The surface that this nanobody covered on its target, a Sel1 repeat protein from the Sinorhizobium/Ensifer group, was built from helices and a short connecting loop, with an exposed tryptophan among small and polar side chains. All structures and binding effects described here were computed, and none was measured.

Target sequence: MIRNTIGKLKTILTPRPSATNISPRLLELATSGNVDAQAKLAEIYFNDGGEEHYAASLHWNRQAARQGHPAAQARLVTIYQRGLGVERDPQEASRWLRSIGQPRPRHEPGHAVSGKIAKQEA

Starting nanobody, numbered sequentially along its chain: EVQLVESGGGVVQPGGSLRLSCAASGFTFSDYLMAWYRQAAGIERELIASIFNDGFKLYVDSVKGRFTISRDNSENTMYLQMNSLRAEDTGLYYCARPSPNYYGHTYWGQGTLVTVSS

In silico complex, binder last:
Amino acid sequence: MIRNTIGKLKTILTPRPSATNISPRLLELATSGNVDAQAKLAEIYFNDGGEEHYAASLHWNRQAARQGHPAAQARLVTIYQRGLGVERDPQEASRWLRSIGQPRPRHEPGHAVSGKIAKQEA
Amino acid sequence: EVQLVESGGGVVQPGGSLRLSCAASGFTFSDYLMAWYRQAAGIERELIASIFNDGFKLYVDSVKGRFTISRDNSENTMYLQMNSLRAEDTGLYYCARPSPNYYGHTYWGQGTLVTVSS
């Protein structure tokens, strides 16, 4: 009994790894508006979990979701439904769920890029 | 018209501190993510910290724990508190308003020079 309690406490108290090694380049691309970098960063923080990382995930998912990234939109639904890194908000979750269910993003002008990041010219 | 004006650069010894400021005008400051970049001689400009409009902060590993980004939305000003400065922190420091989306434009200040030397 005591050993199980101590082991449970150690498991509960095992520190969340601060070893998420986000490359400076990924962070730079995301900060500069690259939607796939934003979604990747949001995914990394989401999977790492914990209050601090969920908060970081929320902010990057918002950036990517506003640009129409479907996985980021789906993560926002979960984040607001469960209150991960933000106060729970079922109405906001419902708004994002509607966006995923639509045939295309709200701000798609009909000339949507094929989903490639910075596929430009060169 | 968007304007970003950095100040607070200077010469300090290793282990010293500096506080940079970025005065912003020409846009609704509180609506935007803001960032600090730096450029050492012979190296491309690199992101070092960003701050969301609600105050949430992100740092690259090389400055985490030593630098603190902050903002005062009522004064339209962003700050960078730099502690425990090292020679490799020497460079030109830029305030930026990054584009919120892929097709937008990033706005830059002129830069303020930080020199860390003994």

In the starting model, binder residues Leu33, Phe52 and Leu58 gathered around target Trp60, while Phe52, Asp54 and Phe56 of CDR2 met target His59. Framework residue Leu47 lay across target Leu27, Glu28 and Thr31, and CDR3 reached target Thr31, Gly33, Asn34 and Gln67. Each variant was made from the best design so far, called the template, and compared with it.

Tyr102Gln, in CDR3, came out far ahead in the prediction and became the template. Both residues used their backbone to hydrogen-bond with target Gln67 and the backbone of Gly33, but tyrosine rested against target Asn34 and glutamine against Val35. Since those bonds were unchanged, the gain may have come from a slimmer, more flexible side chain fitting better beside this loop.

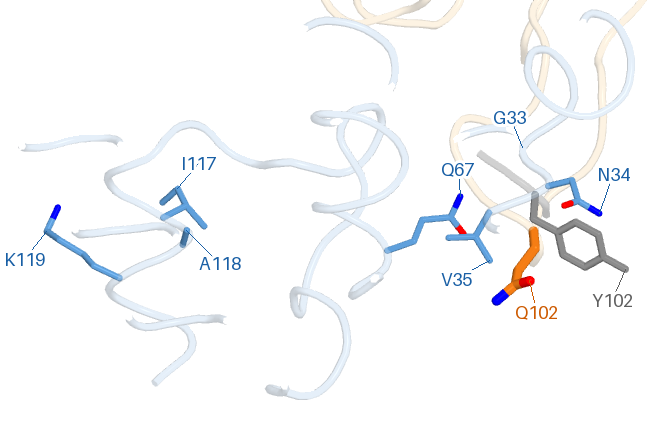
Tyr102Gln, with the old side chain in gray, the new one in orange, and target residues including Gly33, Asn34, Val35 and Gln67 in blue. The close-ups each come from a single predicted structure, whose polar contacts are dashed; some don't hold up in repeat predictions, and the text doesn't count them.

Pro100His, also in CDR3, was disfavored by the calculation. Proline had only grazed target Gly33, Gln63 and Gln67, whereas histidine lay against target His111 and Ala112. The added packing perhaps failed to repay the loss of the ring that restrained the binder's backbone.

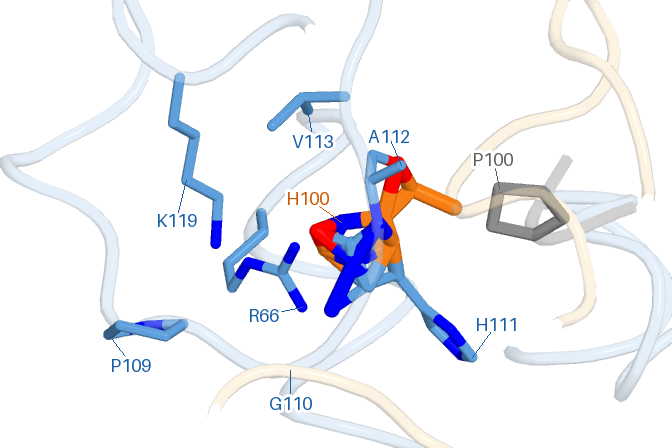
Pro100His, shown with target Arg66 and the stretch from Pro109 to Val113.

Pro98Leu gave a far poorer predicted binder. This CDR3 proline had sat against target Thr31, and with leucine the nanobody could not be placed reliably on the target. A compact, rigid residue may have been needed here, although no dependable new contacts were available to confirm it.

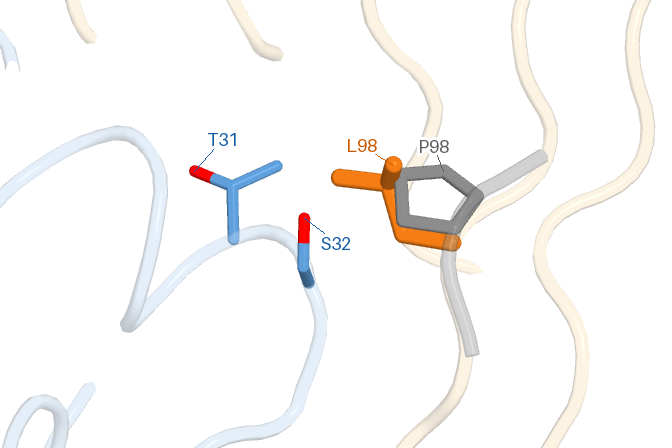
Pro98Leu laid onto the template's pose, beside target Thr31 and Ser32.

Tyr103Phe left predicted affinity about the same and was not retained. Neither ring at this CDR3 position made lasting contact with the target. The binder shifted in the model, but the hydroxyl appeared to contribute little.

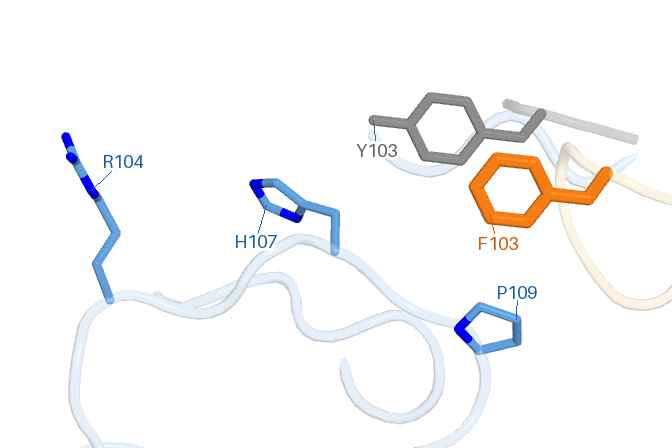
Tyr103Phe, with target Arg104, His107 and Pro109.

Ser99Pro was predicted to stabilize the complex and was carried forward. Serine had brushed target Thr31, Ser32 and Gly33, while proline settled against Ser32. It also completed a run of prolines from 98 to 100, which may have stiffened CDR3 in a shape suited to this surface.

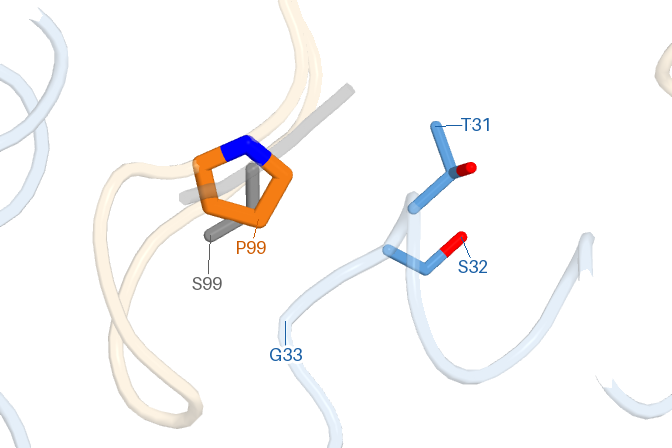
Ser99Pro beside target Thr31, Ser32 and Gly33.

Leu58Tyr, in CDR2, came out level in the prediction, so leucine stayed. Leucine had contacted target Trp60. Tyrosine also reached target Leu27, Tyr45 and Ala56, and formed hydrogen bonds to Trp60 and the Ala56 backbone. The richer contacts brought no computed advantage, possibly because burying a hydroxyl costs it its bonds to water.

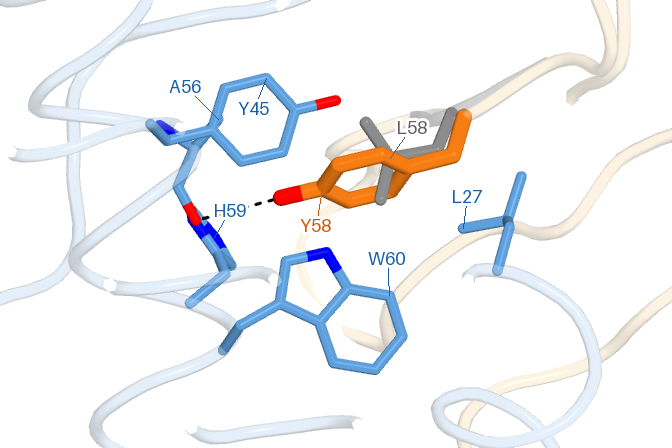
Leu58Tyr among target Leu27, Tyr45, Ala56, His59 and Trp60.

Arg97Leu was expected to reduce affinity greatly. Neither residue, at the base of CDR3, held a steady contact with the target, yet the binder moved. Its Pro98 gained contact with target Ser32, but Asn101 left target Gln67, and Gln102 lost both its backbone bond to target Gly33 and its packing against Val35. Arginine probably supported the loop from within the nanobody.

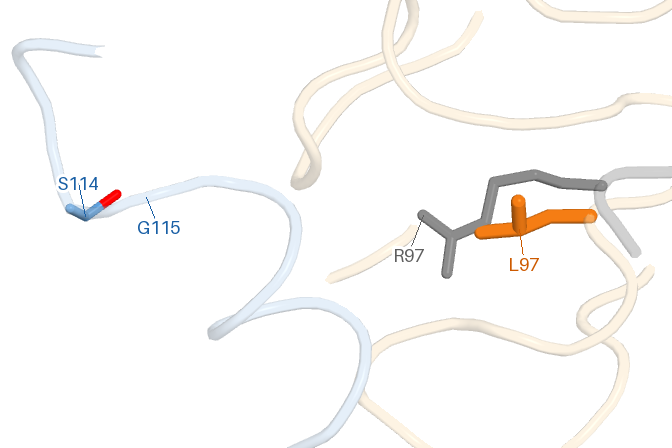
Arg97Leu, with target Ser114 and Gly115.

The calculation strongly disfavored Pro99Leu. Where proline had fitted against target Ser32, leucine yielded no trustworthy arrangement of the complex. Serine had been accommodated here, so the bulk of leucine seemed a likelier cause than the loss of rigidity alone.

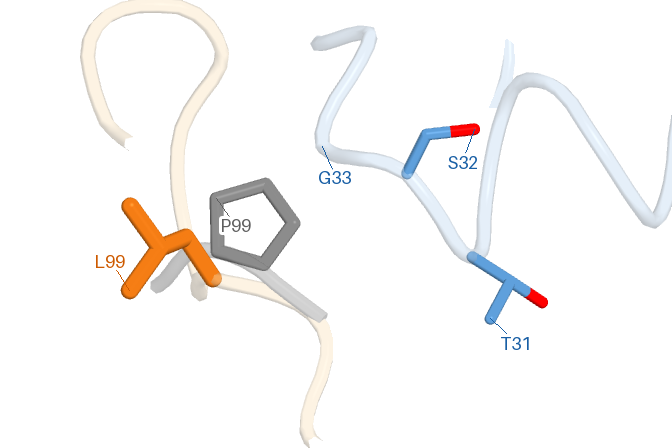
Pro99Leu, shown with target Thr31, Ser32 and Gly33.

Tyr32Phe, in CDR1, came out behind in the prediction. Tyrosine had lightly touched target Gly110 and His111, and phenylalanine kept only the faint contact with His111. Elsewhere, binder Leu58 gained target Leu27 while binder Phe56 lost target Ala55. These small changes did not clearly explain the result.

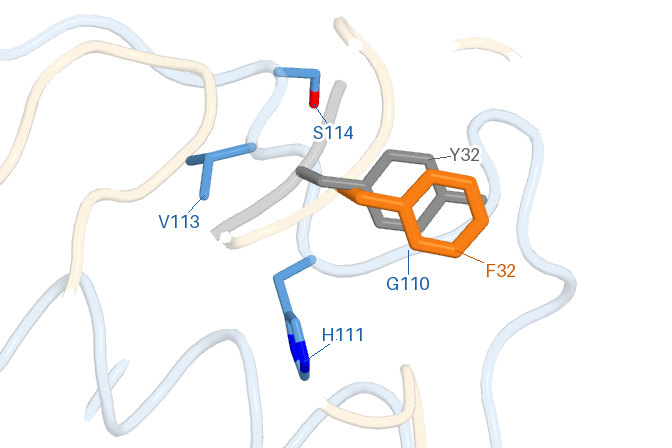
Tyr32Phe, with target Gly110, His111, Val113 and Ser114.

Ser50Ile, in CDR2, produced a better predicted binder and was adopted into the template. Serine had scarcely reached target Thr31, but isoleucine packed against both Thr31 and Trp60, plausibly filling a gap between the threonine methyl group and the indole ring with nonpolar surface. The backbone of binder Pro100 also gained a hydrogen bond to target Arg66, while binder Phe52 lost contact with target Gln63.

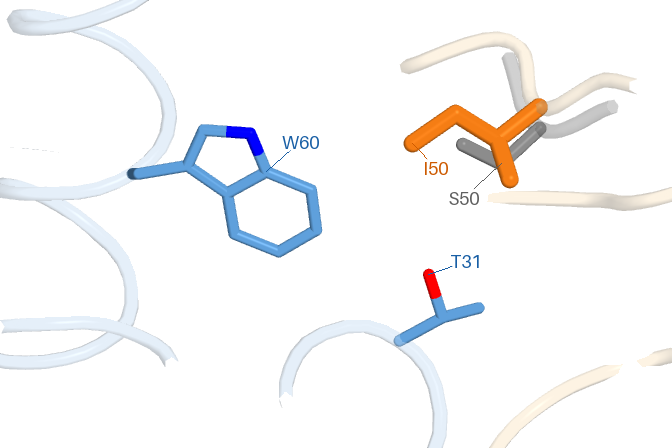
Ser50Ile beside target Thr31 and Trp60.

Asn53Thr was neither favored nor disfavored by the calculation, and the template stood. The CDR2 asparagine had skimmed target His111 and Ala112, and threonine made no persistent contact, as befitted a peripheral position. Binder Ile50 picked up target Leu27, and binder Leu47 lost target Glu28.

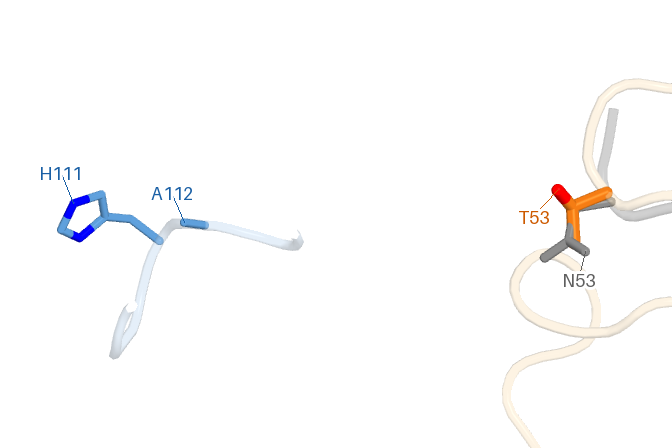
Asn53Thr, with target His111 and Ala112.

Asn101Gly made no appreciable difference to predicted binding and was set aside. Asparagine had leaned on target Gln67, whereas glycine only grazed target Ser32, Gly33 and Gln67. The packing of this CDR3 side chain therefore seemed dispensable.

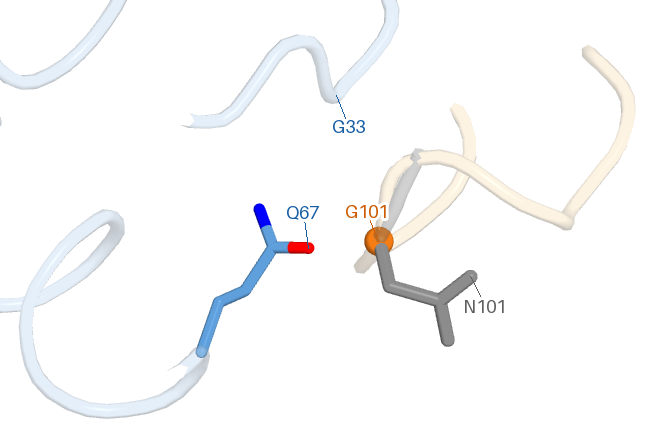
Asn101Gly, shown with target Gly33 and Gln67.

Pro99Gly was predicted to destabilize the complex. In this template, proline met target Ser32 and hydrogen-bonded through its backbone to target His111. Glycine had only glancing contacts with target Thr31, Ser32 and Gly33, while binder Pro100 lost target His111 and binder Leu47 lost target Glu28. The freedom of a glycine backbone may have loosened CDR3.

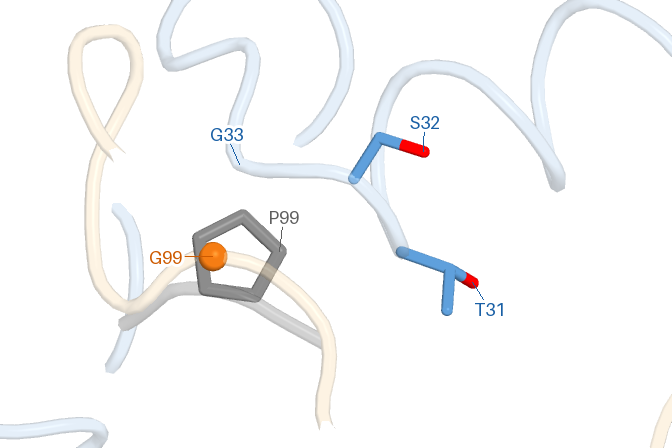
Pro99Gly beside target Thr31, Ser32 and Gly33.

With Asp31Glu, in CDR1, expected affinity was essentially unchanged, and aspartate was kept. Both acids lay against target Pro109 and made a backbone-to-backbone hydrogen bond with target His111, an interaction that need not depend on side-chain length.

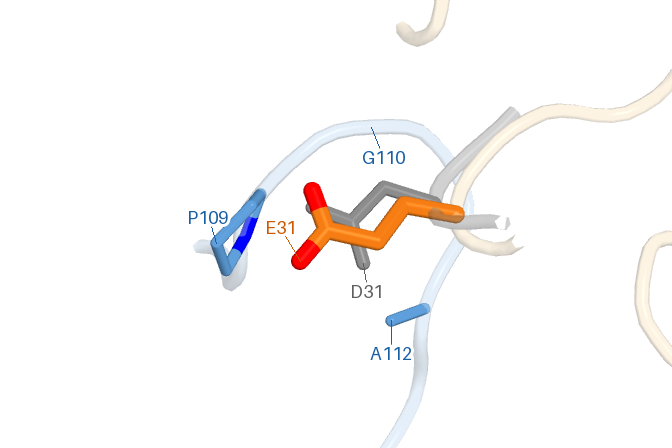
Asp31Glu, with target Pro109, Gly110 and Ala112.

Asn53Ile roughly tied with the template in the prediction and did not replace it. Like threonine, isoleucine gave up the marginal contacts with target His111 and Ala112, and binder Leu47 again parted from target Glu28. A hydrophobic group here apparently found nothing to cover.

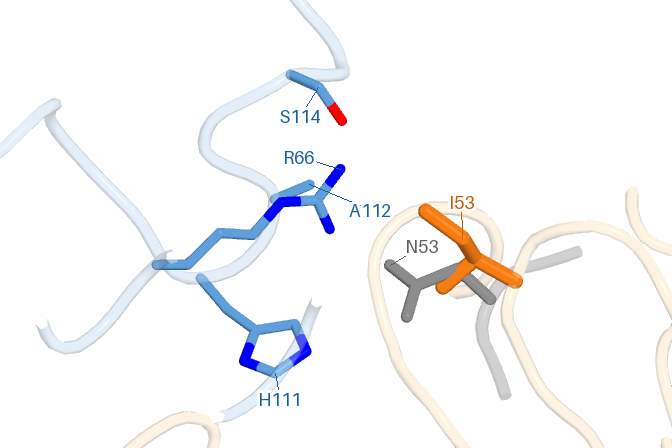
Asn53Ile, with target Arg66, His111, Ala112 and Ser114.

Asp31Ser gave a comparable predicted binder and was not carried forward. Serine lost the packing against target Pro109 but kept the main-chain bond to His111 and added one to Ala112. Binder Phe56 gained target Gln120, and binder Leu47 lost target Glu28. A negative charge at position 31 thus appeared unnecessary.

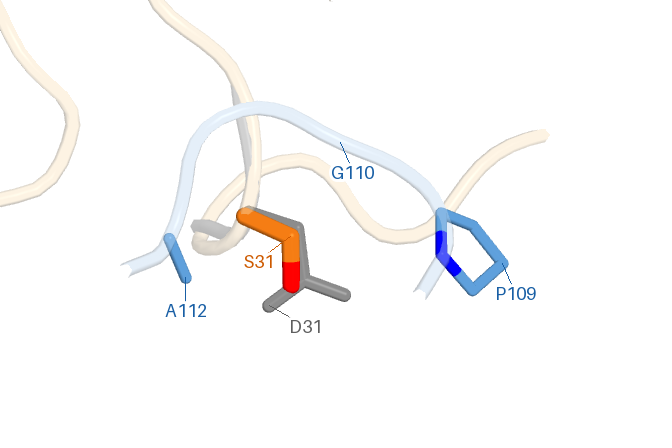
Asp31Ser beside target Pro109, Gly110 and Ala112.

Phe52Val, in CDR2, fell far behind in the prediction. The phenyl ring had spanned target His59 and Trp60, but valine reached only His59, and binder Asp54 lost both its hydrogen bond and its packing with that histidine. The ring probably served both to cover the two aromatic side chains and to hold its own loop in position.

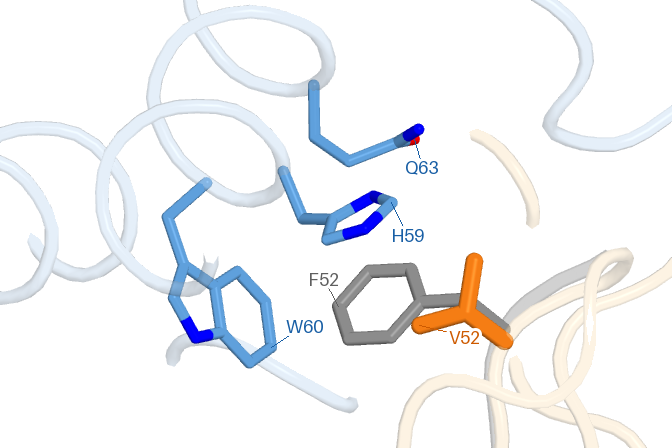
Pro-facing view omitted

Pro99Ser had little effect on the computed stability of the complex, and proline remained. Serine exchanged the packing against target Ser32 and the bond to His111 for light contacts with Thr31, Ser32, Gly33 and His111. Binder Asp31 gained a backbone bond to target Ala112, and binder Leu47 lost target Glu28. Proline had been favored over serine before Ile50 was present, so its advantage may have depended on context, though the contacts did not settle this.

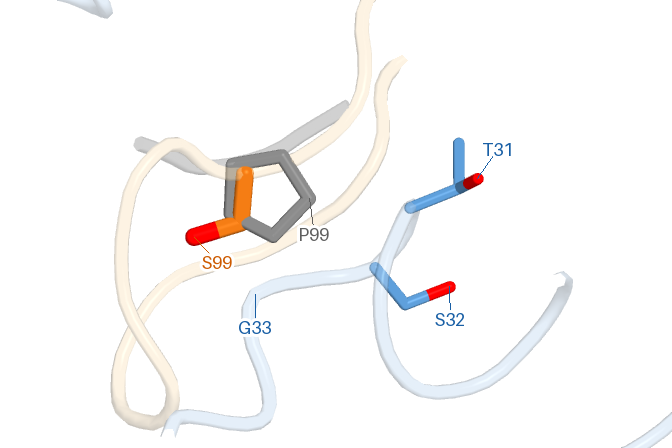
Pro99Ser, shown with target Thr31, Ser32 and Gly33.

The best design of the series combined Ser50Ile, Ser99Pro and Tyr102Gln, and was a far better predicted binder than the starting nanobody.

Its sequence was: EVQLVESGGGVVQPGGSLRLSCAASGFTFSDYLMAWYRQAAGIERELIAIIFNDGFKLYVDSVKGRFTISRDNSENTMYLQMNSLRAEDTGLYYCARPPPNQYGHTYWGQGTLVTVSS

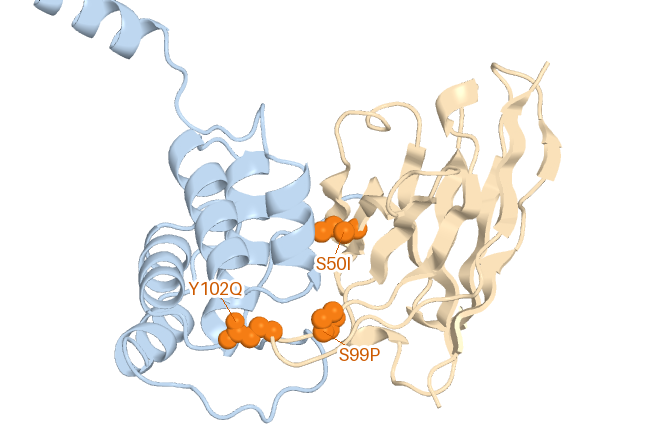
The whole final complex, with the target in pale blue, the binder in pale orange, and the Ile50, Pro99 and Gln102 side chains as orange spheres.

The predictions favored a binder that covered target Thr31, His59 and Trp60 with nonpolar side chains of adequate reach: an aromatic ring at 52 and isoleucine at 50, with leucine or tyrosine serving alike at 58. In CDR3 they favored glutamine over tyrosine at 102, lying against target Val35 with its backbone bonded to Gly33 and Gln67. They also favored arginine at 97, proline at 98 and 100, and proline at 99, where serine did about as well once Ile50 was present.

Binder positions 31, 53, 101 and 103 tolerated the substitutions tried. The changes to avoid, by calculation, were leucine at 97, 98 or 99 and valine at 52, and less severely glycine at 99, histidine at 100 and removal of the Tyr32 hydroxyl. Added contacts alone did not ensure higher predicted affinity, which seemed to depend as much on preserving the shape of CDR3.